# A nanobody against a DUF4268 domain-containing protein

Target, a DUF4268 domain-containing protein from Bacteroidota: MYSKNEASLLKKEFWTAFGTYMKPIPSASGQFINWVNYKTGIKHLYFRADVTKRQASVSVEIVHSDNEERATLFEKLSMVQSLFAATTSGEWFWQPEVYDENGQPISRIIIVKENLNIFNKADWPGIISFLKEQLTGLDAFWILVKDSFEV

Starting nanobody (VHH): QVQLVESGGGPVEAGGSLRLSCAASGRTFSIFAMAWFRQAPGKEREFLSVLLLSNDRTSIADSVKGRFTMSRDPAKITVYLQMNGLKPEDTAVYYCAAARRLPGSGSRLRFDVIDWGQGTQVTVSS

The two are predicted to dock like this:
């Protein structure tokens, strides 16, 4: 039972807590990075973490207005799908084409954990554990393959 | 399953106007958004507009912004595409689409198309 302002502040509090929790954890590269705002180094390719009143998720999203370039990048990721599976855990869904609220096509790879509520602080340890597990696995994957994605 | 029926297409002279409609029936409780696409001969299907049923918010592709508008009948799931200032390059088959909201979207809204209409031909003569 939160007002709009209270809900916004609680979300900010969560992401601050998550960022603080992740701060001492290095990337597989050995460098300390911003886990909340992950930088892949590849244009149009994003790693995203999200949490709502119902679920938490980690995703790889390709956001490109050129459909052919988006599909090409998604295909490159698909060619290393077995390595992705070896460095991550859980069931990830590979979605070649979904849309944002403006109708822009997006390719994405996502894992969702249900029954996690950002507005319930009792859920925060479970949310943080899920995001940490999935982001560190995704980072381990990315460090192994990113040089092949650089032009 | 959702059934979508487009109507209102046909021939029109350049500079003219048409209003397309799309009526949805069947399992309509799953529809989060309605969208319009078009496909010209030899080209890929192009997004034109989307309307969110929860709040009637619309988004229009830049290629047709200012000429096309999307709206709906508030009493039912029937959406409209008003097309003004038509040009020969607008000649295409126009498709209505119903979309569901995807899980895992968080603060970023994501949806996929669950059903397509049969399409209605728009032919703009010069």
């Amino acid at each position: 039972m939160y007002s709009k302002n209270e809900a916004s502040l609680l979300k900010k509090e969560f992401w601050t807590a998550f960022g603080t929790y992740m701060k001492p954890i290095p990337s597989a590269s050995g460098q300390f990075i911003n886990w909340v705002n992950y930088k892949t180094g590849i244009k149009h390719l994003y790693f995203r973490a999200d949490v709502t009143k119902r679920q938490a998720s980690v995703s790889v999203e390709i956001v490109h207005s050129d459909n052919e370039e988006r599909a090409t990048l998604f295909e490159k990721l698909s060619m290393v799908q077995s390595l992705f599976a070896a460095t991550t855990s859980g069931e990830w869904f590979w979605q070649p084409e979904v849309y944002d609220e403006n109708g822009q096509p997006i390719s994405r790879i996502i894992i969702v954990k249900e029954n996690l509520n950002i507005f319930n602080k009792a859920d925060w340890p479970g949310i943080i554990s899920f995001l940490k597990e999935q982001l560190t696995g995704l980072d381990a994957f990315w460090i192994l393959v990113k040089d092949s994605f650089e032009v | 399953q959702v059934q979508l029926v487009e109507s209102g297409g046909g021939p029109v002279e350049a500079g003219g106007s048409l209003r397309l409609s799309c009526a949805a029936s069947g399992r309509t409780f799953s529809i989060f958004a309605m969208a319009w696409f078009r496909q010209a001969p030899g080209k890929e299907r192009e997004f034109l507009s989307v309307l969110l049923l929860s709040n009637d918010r619309t988004s229009i592709a830049d290629s047709v912004k200012g000429r096309f508008t999307m709206s709906r009948d508030p009493a039912k799931i029937t959406v409209y595409l008003q097309m003004n200032g038509l040009k020969p390059e607008d000649t295409a088959v126009y498709y209505c689409a119903a979309a569901r909201r995807l899980p895992g979207s968080g603060s970023r809204l994501r949806f996929d198309v669950i059903d397509w209409g049969q399409g209605t031909q728009v032919t703009v003569s010069s």

The site lies mostly on the target's strands. The binder's CDR3 loop runs along target V98 to E101 and reaches a charged patch that includes target R48, E61 and R108. From the binder's framework, F37 rests against target Y99, and F47 against target N102 and G103.

All structures and binding outcomes here are computed, not measured. Numbering is sequential along each chain and follows no antibody scheme. Every substitution is in the binder, and each variant is compared with the reference, the best design so far.

## CDR3 along the target's strand, with CDR2 positions

Does N55D+R110I improve or worsen binding to the target?

Prediction: It improves binding. Binder position 55, in CDR2, has no stable target contact before or after. In CDR3, R110 forms a salt bridge with target E61 and lies against target I106 and R108, but it also sits near the positive target R48. Isoleucine settles instead on target V98, Y99 and D100. Binder R108 takes over the bridge, and binder L109 gains a backbone hydrogen bond with target E101. Neither substitution can be credited alone, and both enter the reference.

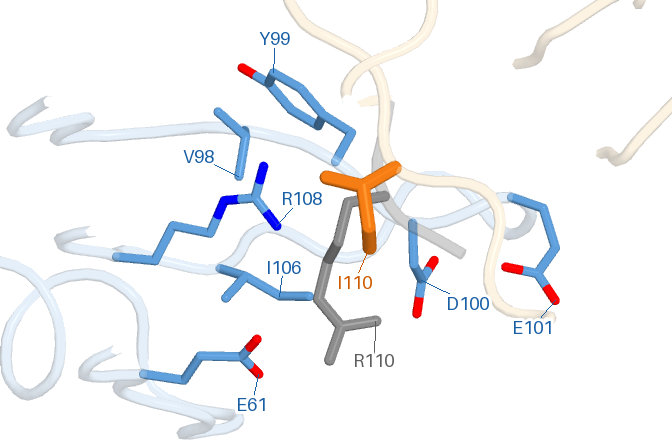
R110I, with the old side chain gray, the new one orange, and target residues including E61, V98, Y99 and D100 blue. Only one of the repeated predictions is pictured each time, with dashes for its possible hydrogen bonds; the text counts only contacts that most of the models share.

If the binder carried I110V, would binding get stronger?

Prediction: No, it would weaken. Valine is one carbon smaller and keeps the contact with target V98 while losing Y99 and D100. It is probably too short to fill this space, so I110 stays.

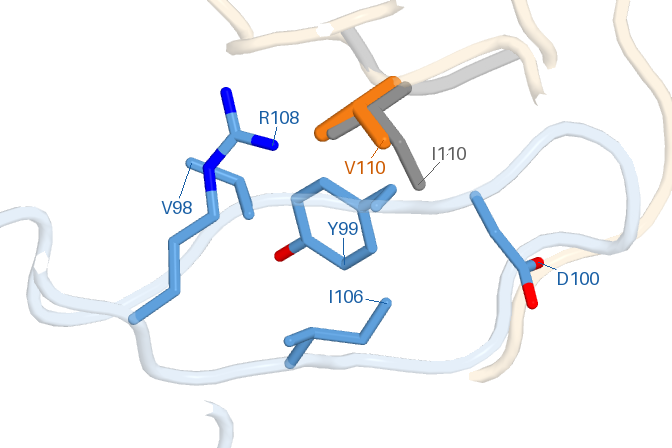
I110V beside target V98, Y99 and D100.

What happens to binding when L109Y is introduced?

Prediction: Binding stays about level. Both residues lie against target E101 and share a backbone hydrogen bond with it. That bond needs no particular side chain, which may explain the tolerance. The reference keeps L109.

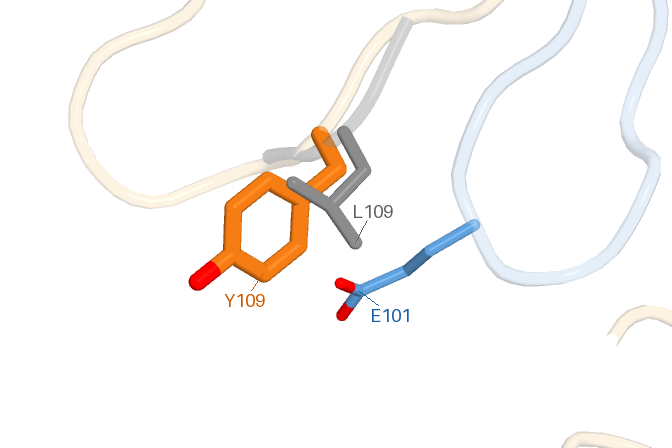
L109Y beside target E101.

Rate F111V: helps, hurts, or neutral?

Prediction: It hurts. Valine preserves the backbone hydrogen bond and packing with target Y99 but no longer reaches target D100. Elsewhere, a backbone bond to target D50 passes from binder G106 to S107, and binder E44 approaches the similarly negative target D66. The ring likely covers surface that valine cannot, and F111 remains.

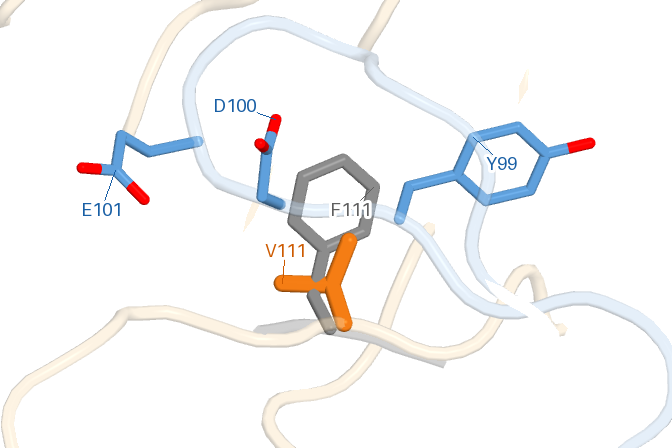
F111V with target Y99, D100 and E101.

Does I110R improve or worsen binding?

Prediction: Neither; it looks neutral. Arginine returns to target E61, I106 and R108, again near target R48. Binder R108 shifts its salt bridge from target E61 to D50 and leans on target R48, while binder L109 loses its backbone bond with target E101.

The two arrangements seem comparable. Since this variant still carries D55, isoleucine alone may not account for the earlier gain. The reference keeps I110.

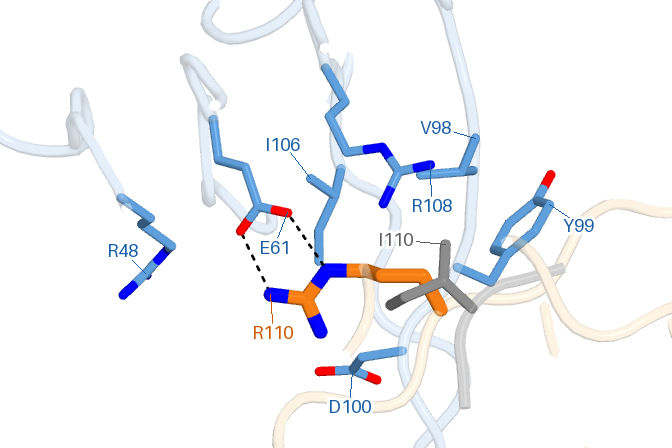
I110R among target R48, E61, V98, I106 and R108.

Would the binder hold the target more tightly with R108K?

Prediction: No, binding would stay about the same. Binder R108 bridges to target E61 while sitting near the like charge of target R48. Lysine gives up both and only grazes target D100, and binder I110 slips off target Y99. The lost attraction and lost repulsion may cancel. The arginine is retained.

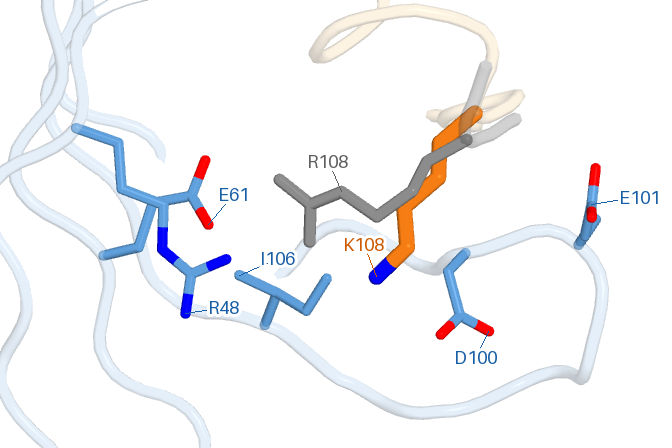
R108K with target R48, E61 and D100.

What does S59Q+I110Y do to binding?

Prediction: Binding decreases sharply. In CDR2, glutamine brushes target E101 and N102 just as serine does. Tyrosine keeps target D100 but leaves V98 and Y99 for target I106 and R108. Its rigid ring may fit poorly where isoleucine or a flexible arginine is accommodated, though the two substitutions cannot be separated here. Neither is kept.

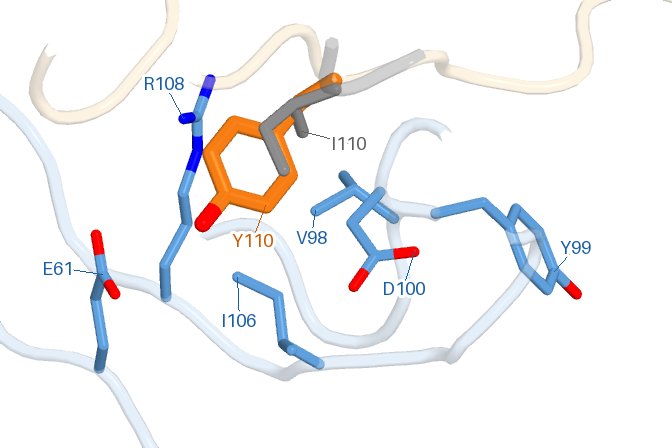
I110Y with target V98, Y99, D100, I106 and R108.

Does I110Y+F111N help, hurt, or make no difference?

Prediction: It hurts badly. The pair replaces two hydrophobic side chains that cover target V98, Y99 and D100. The variant cannot be placed reliably on the target, so its contacts are unknown. Disrupted packing along the strand is a plausible cause, and the reference stands.

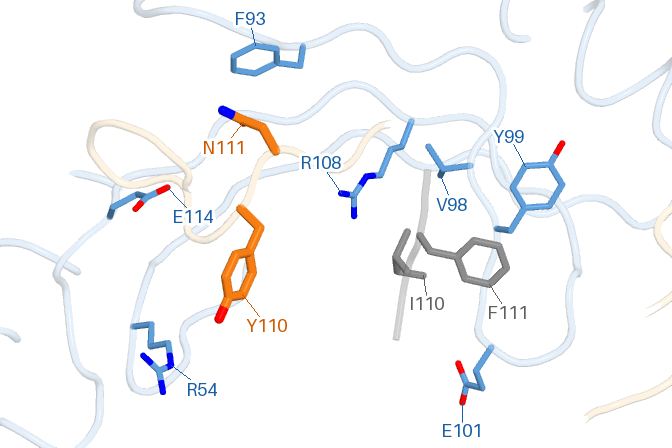
I110Y+F111N laid onto the earlier design's pose, with target V98, Y99 and E101 among the residues drawn.

Is binding better or worse with D112Q?

Prediction: Better. Both residues make only glancing contact with target E97 and V98. Removing a negative charge near E97 may ease repulsion. Farther away, binder R57 gains a salt bridge with target E101, although binder E44 nears the negative target D66. Q112 joins the reference.

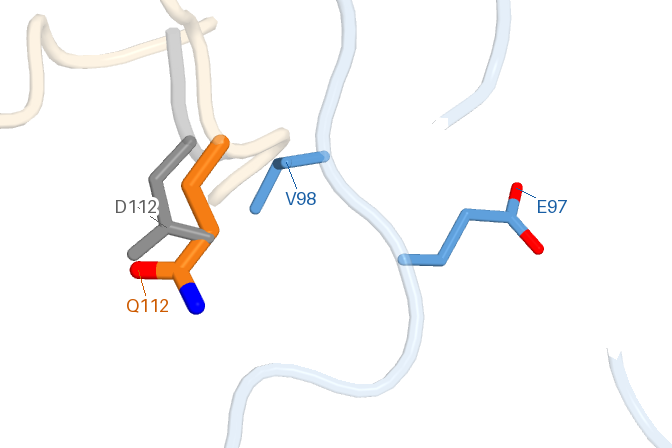
D112Q beside target E97 and V98.

## The CDR3 stretch near target D50

If the binder carried L102I+G106S, would binding strengthen?

Prediction: No, it would weaken greatly. Isoleucine rests on target V98 as leucine does. Binder G106 only skims target D50 and T52, whereas serine presses against D50. The loop may need glycine's small size or backbone freedom, but isoleucine's different branching could also matter. Both substitutions are dropped.

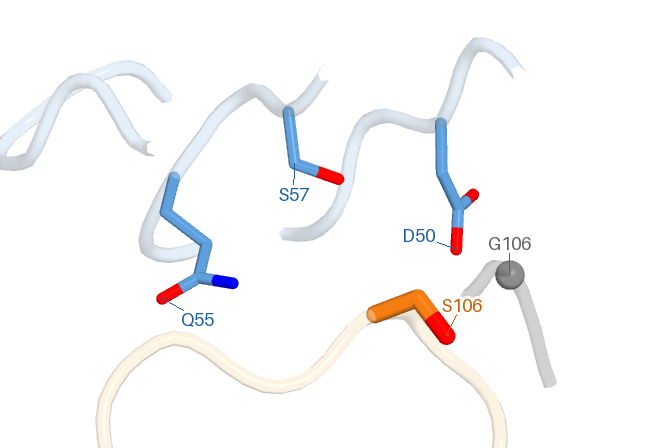
G106S with target D50, Q55 and S57, the old binder laid onto the new pose.

What happens to binding with S107G?

Prediction: Binding increases. Serine has no lasting target contact, glycine just reaches target D50, and the bridge from binder R57 to target E101 disappears. These contacts do not explain the gain, though glycine may let the loop bend more comfortably. G107 is carried forward.

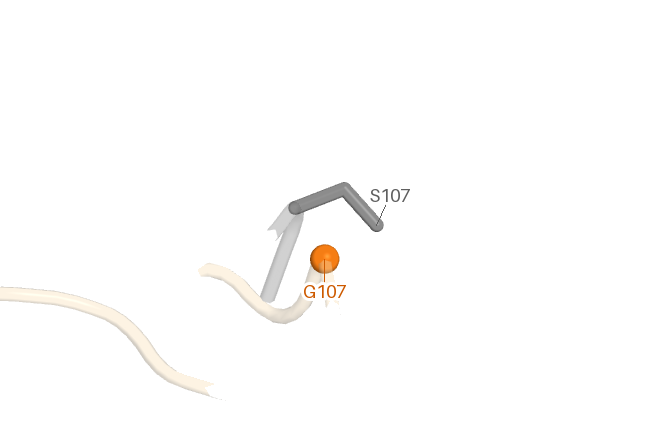
S107G, with no target residue close enough to draw.

## CDR2 and the strand-facing side of CDR3

Rate V50N+Q112Y: helps, hurts, or neutral?

Prediction: It hurts. In CDR2, asparagine turns a faint contact with target E101 into a hydrogen bond to its backbone. Tyrosine, like glutamine, only brushes target E97 and V98. Binder R45 gains a bridge to target E97 and binder S105 meets target D50, but binder F111 loses its packing against target Y99. That loss may outweigh the additions, and neither substitution can be singled out. The reference is unchanged.

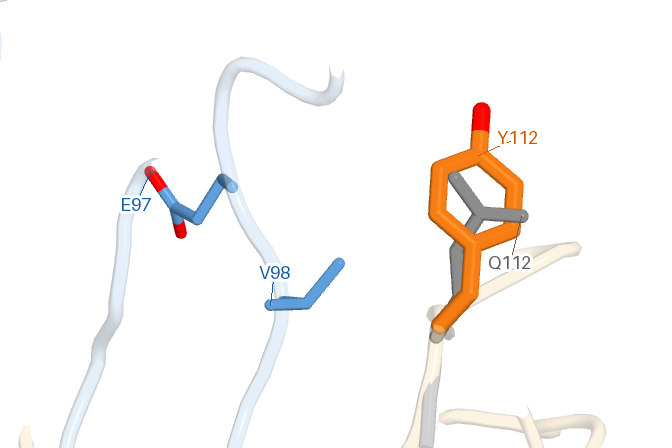
Q112Y beside target E97 and V98.

Does F111D improve or worsen binding?

Prediction: It worsens binding severely. Phenylalanine covers target Y99 and D100 and shares a backbone bond with Y99, while the aspartate variant has no dependable modelled placement. A small negative side chain probably both sacrifices the packing and repels target D100 and E101. F111 stays.

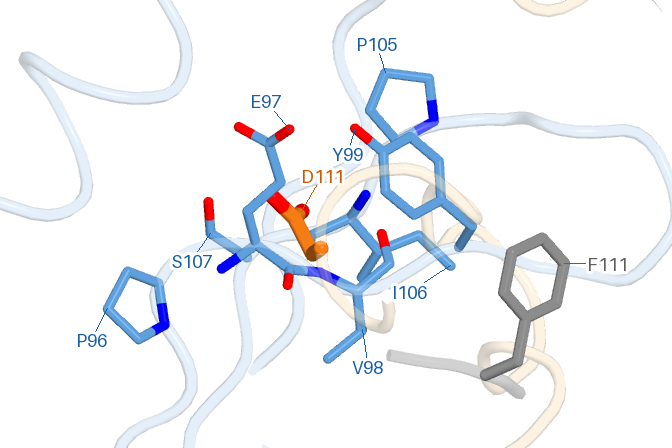
F111D laid onto the earlier design's pose, with target E97, V98, Y99 and I106.

Would I110Y+Q112E make binding stronger?

Prediction: No, much weaker. In this reference, binder I110 contacts target V98, D100 and R108, and tyrosine trades V98 for target I106. Glutamate loses the light touch on target V98 and restores a negative charge beside target E97. Either could be costly, and neither is kept. Each Y110 variant so far fares very poorly, which casts suspicion on tyrosine without isolating it.

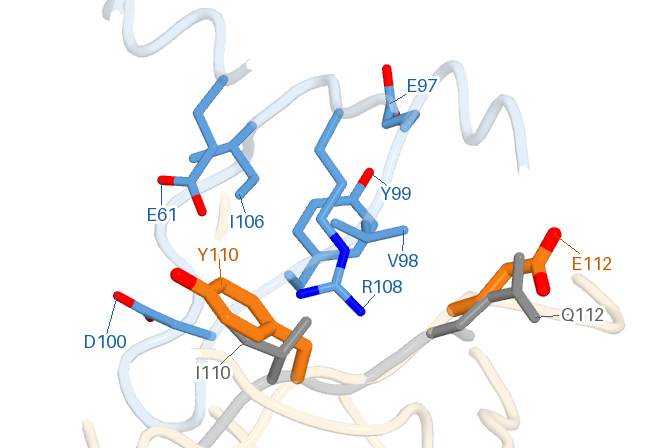
I110Y+Q112E with target E97, V98, D100, I106 and R108.

How does binding respond to L52R?

Prediction: It falls steeply. Neither side chain at this CDR2 position holds a target contact, so direct contacts offer no explanation. CDR3 does shift: binder L102 meets target Q95, binder P103 moves from target V112 to F93, binder G106 loses its bond to target D50, and binder F111 leaves target D100. Arginine may disturb the loop's support within the nanobody. L52 is retained.

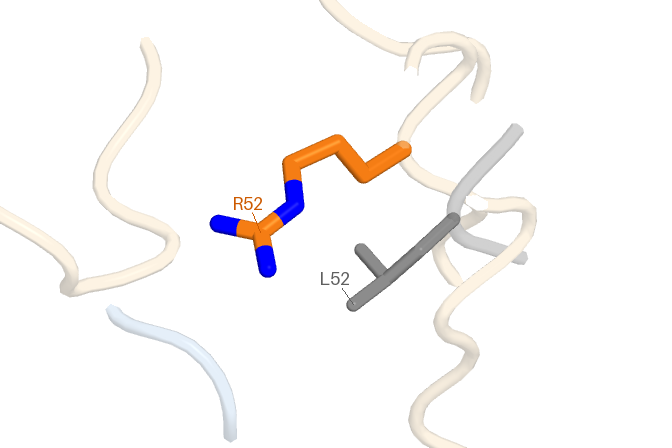
L52R, with no target residue near enough to show.

Is F111W helpful, harmful, or neutral?

Prediction: Helpful. Tryptophan keeps the backbone bond and packing with target Y99, and replaces packing against target D100 with a hydrogen bond to its backbone. Its larger ring carries an NH donor that phenylalanine lacks, which likely suits this strand.

Elsewhere, binder S59 settles against target N102, binder G104 bonds to target Q55, and binder R108 leans on target R48. Binder P103 leaves target V112, and binder G106 loses its bond to target D50. W111 enters the reference.

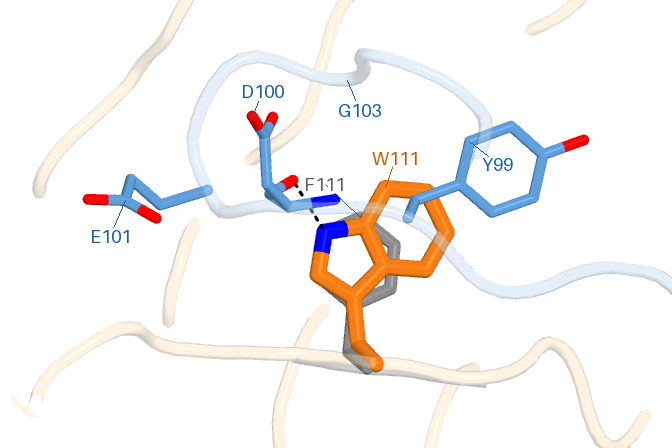
F111W with target Y99, D100, E101 and G103.

## CDR3 at the charged patch

Does S105P improve or worsen binding?

Prediction: It worsens binding. Serine grazes target Q55, whereas proline grazes target D50 and E61. Binder P103 gains contact with target Q55 and V112, and binder G106 regains its bond to target D50. However, binder G104 loses its bond to target Q55, and binder R108 loses its packing with target R48 and its bridge to E61. Proline's constrained backbone may force a less suitable loop shape, so S105 stays.

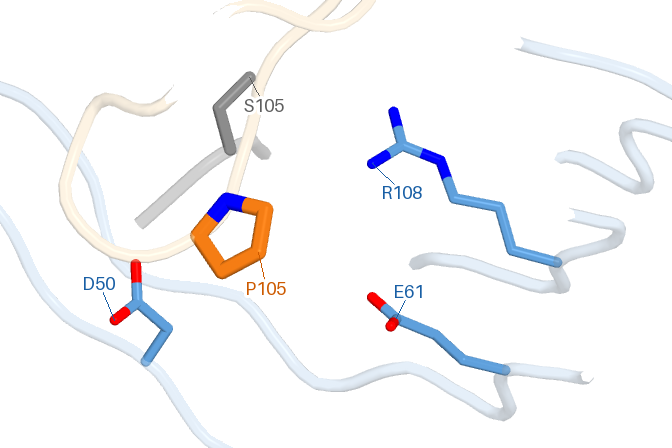
S105P with target D50, E61 and R108.

If the binder carried R108D, would binding get stronger?

Prediction: No, it would weaken greatly. Binder R108 bridges to target E61 and lies against target R48, despite the positive charges of target R48 and R108. Aspartate holds no stable contact, although binder G106 regains its bond to target D50. Since lysine is tolerated without the bridge, the likelier problem is a short, negative side chain near target D50, E61 and E101. The reference is unchanged.

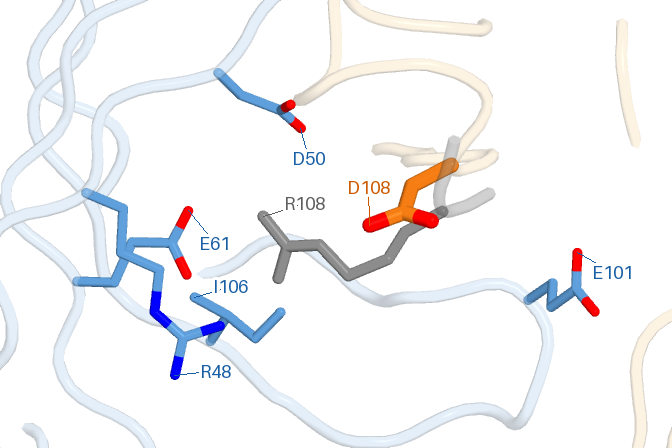
R108D with target R48, D50, E61 and E101.

## What this target wants from a binder

The best design overall carries N55D+S107G+R110I+F111W+D112Q. It is predicted to bind far better than the starting nanobody, and its interface is modelled with confidence.

Final sequence: QVQLVESGGGPVEAGGSLRLSCAASGRTFSIFAMAWFRQAPGKEREFLSVLLLSDDRTSIADSVKGRFTMSRDPAKITVYLQMNGLKPEDTAVYYCAAARRLPGSGGRLIWQVIDWGQGTQVTVSS

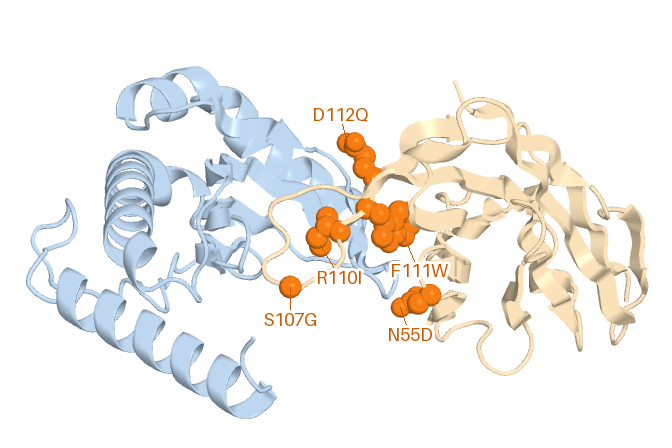
The whole final complex, with the target pale blue, the binder pale orange, and side chains that differ from the start as orange spheres.

The predictions favor a CDR3 that pairs with the target's backbone, through binder 111 to target Y99 and binder 109 to target E101. Binder 111 does best with a large aromatic side chain, tryptophan ahead of phenylalanine, while 109 accepts leucine or tyrosine. Binder 110 suits isoleucine or arginine, and binder 108 suits arginine or lysine. Glycine is favored at binder 107, and neutral glutamine at 112.

Around this core, binder F37 covers target Y99, binder F47 and S59 meet target N102, and binder R45 bridges to target E97. Binder L102 rests on target V98, and the backbones of binder P103 and G104 bond to target R108. None of these binder positions is tested alone.

In the binder, the predictions disfavor aspartate at 108, 111 or 112, valine at 110 or 111, proline at 105 and arginine at 52. Tyrosine at 110, L102I+G106S and V50N+Q112Y also look best avoided, though that evidence comes only from paired substitutions.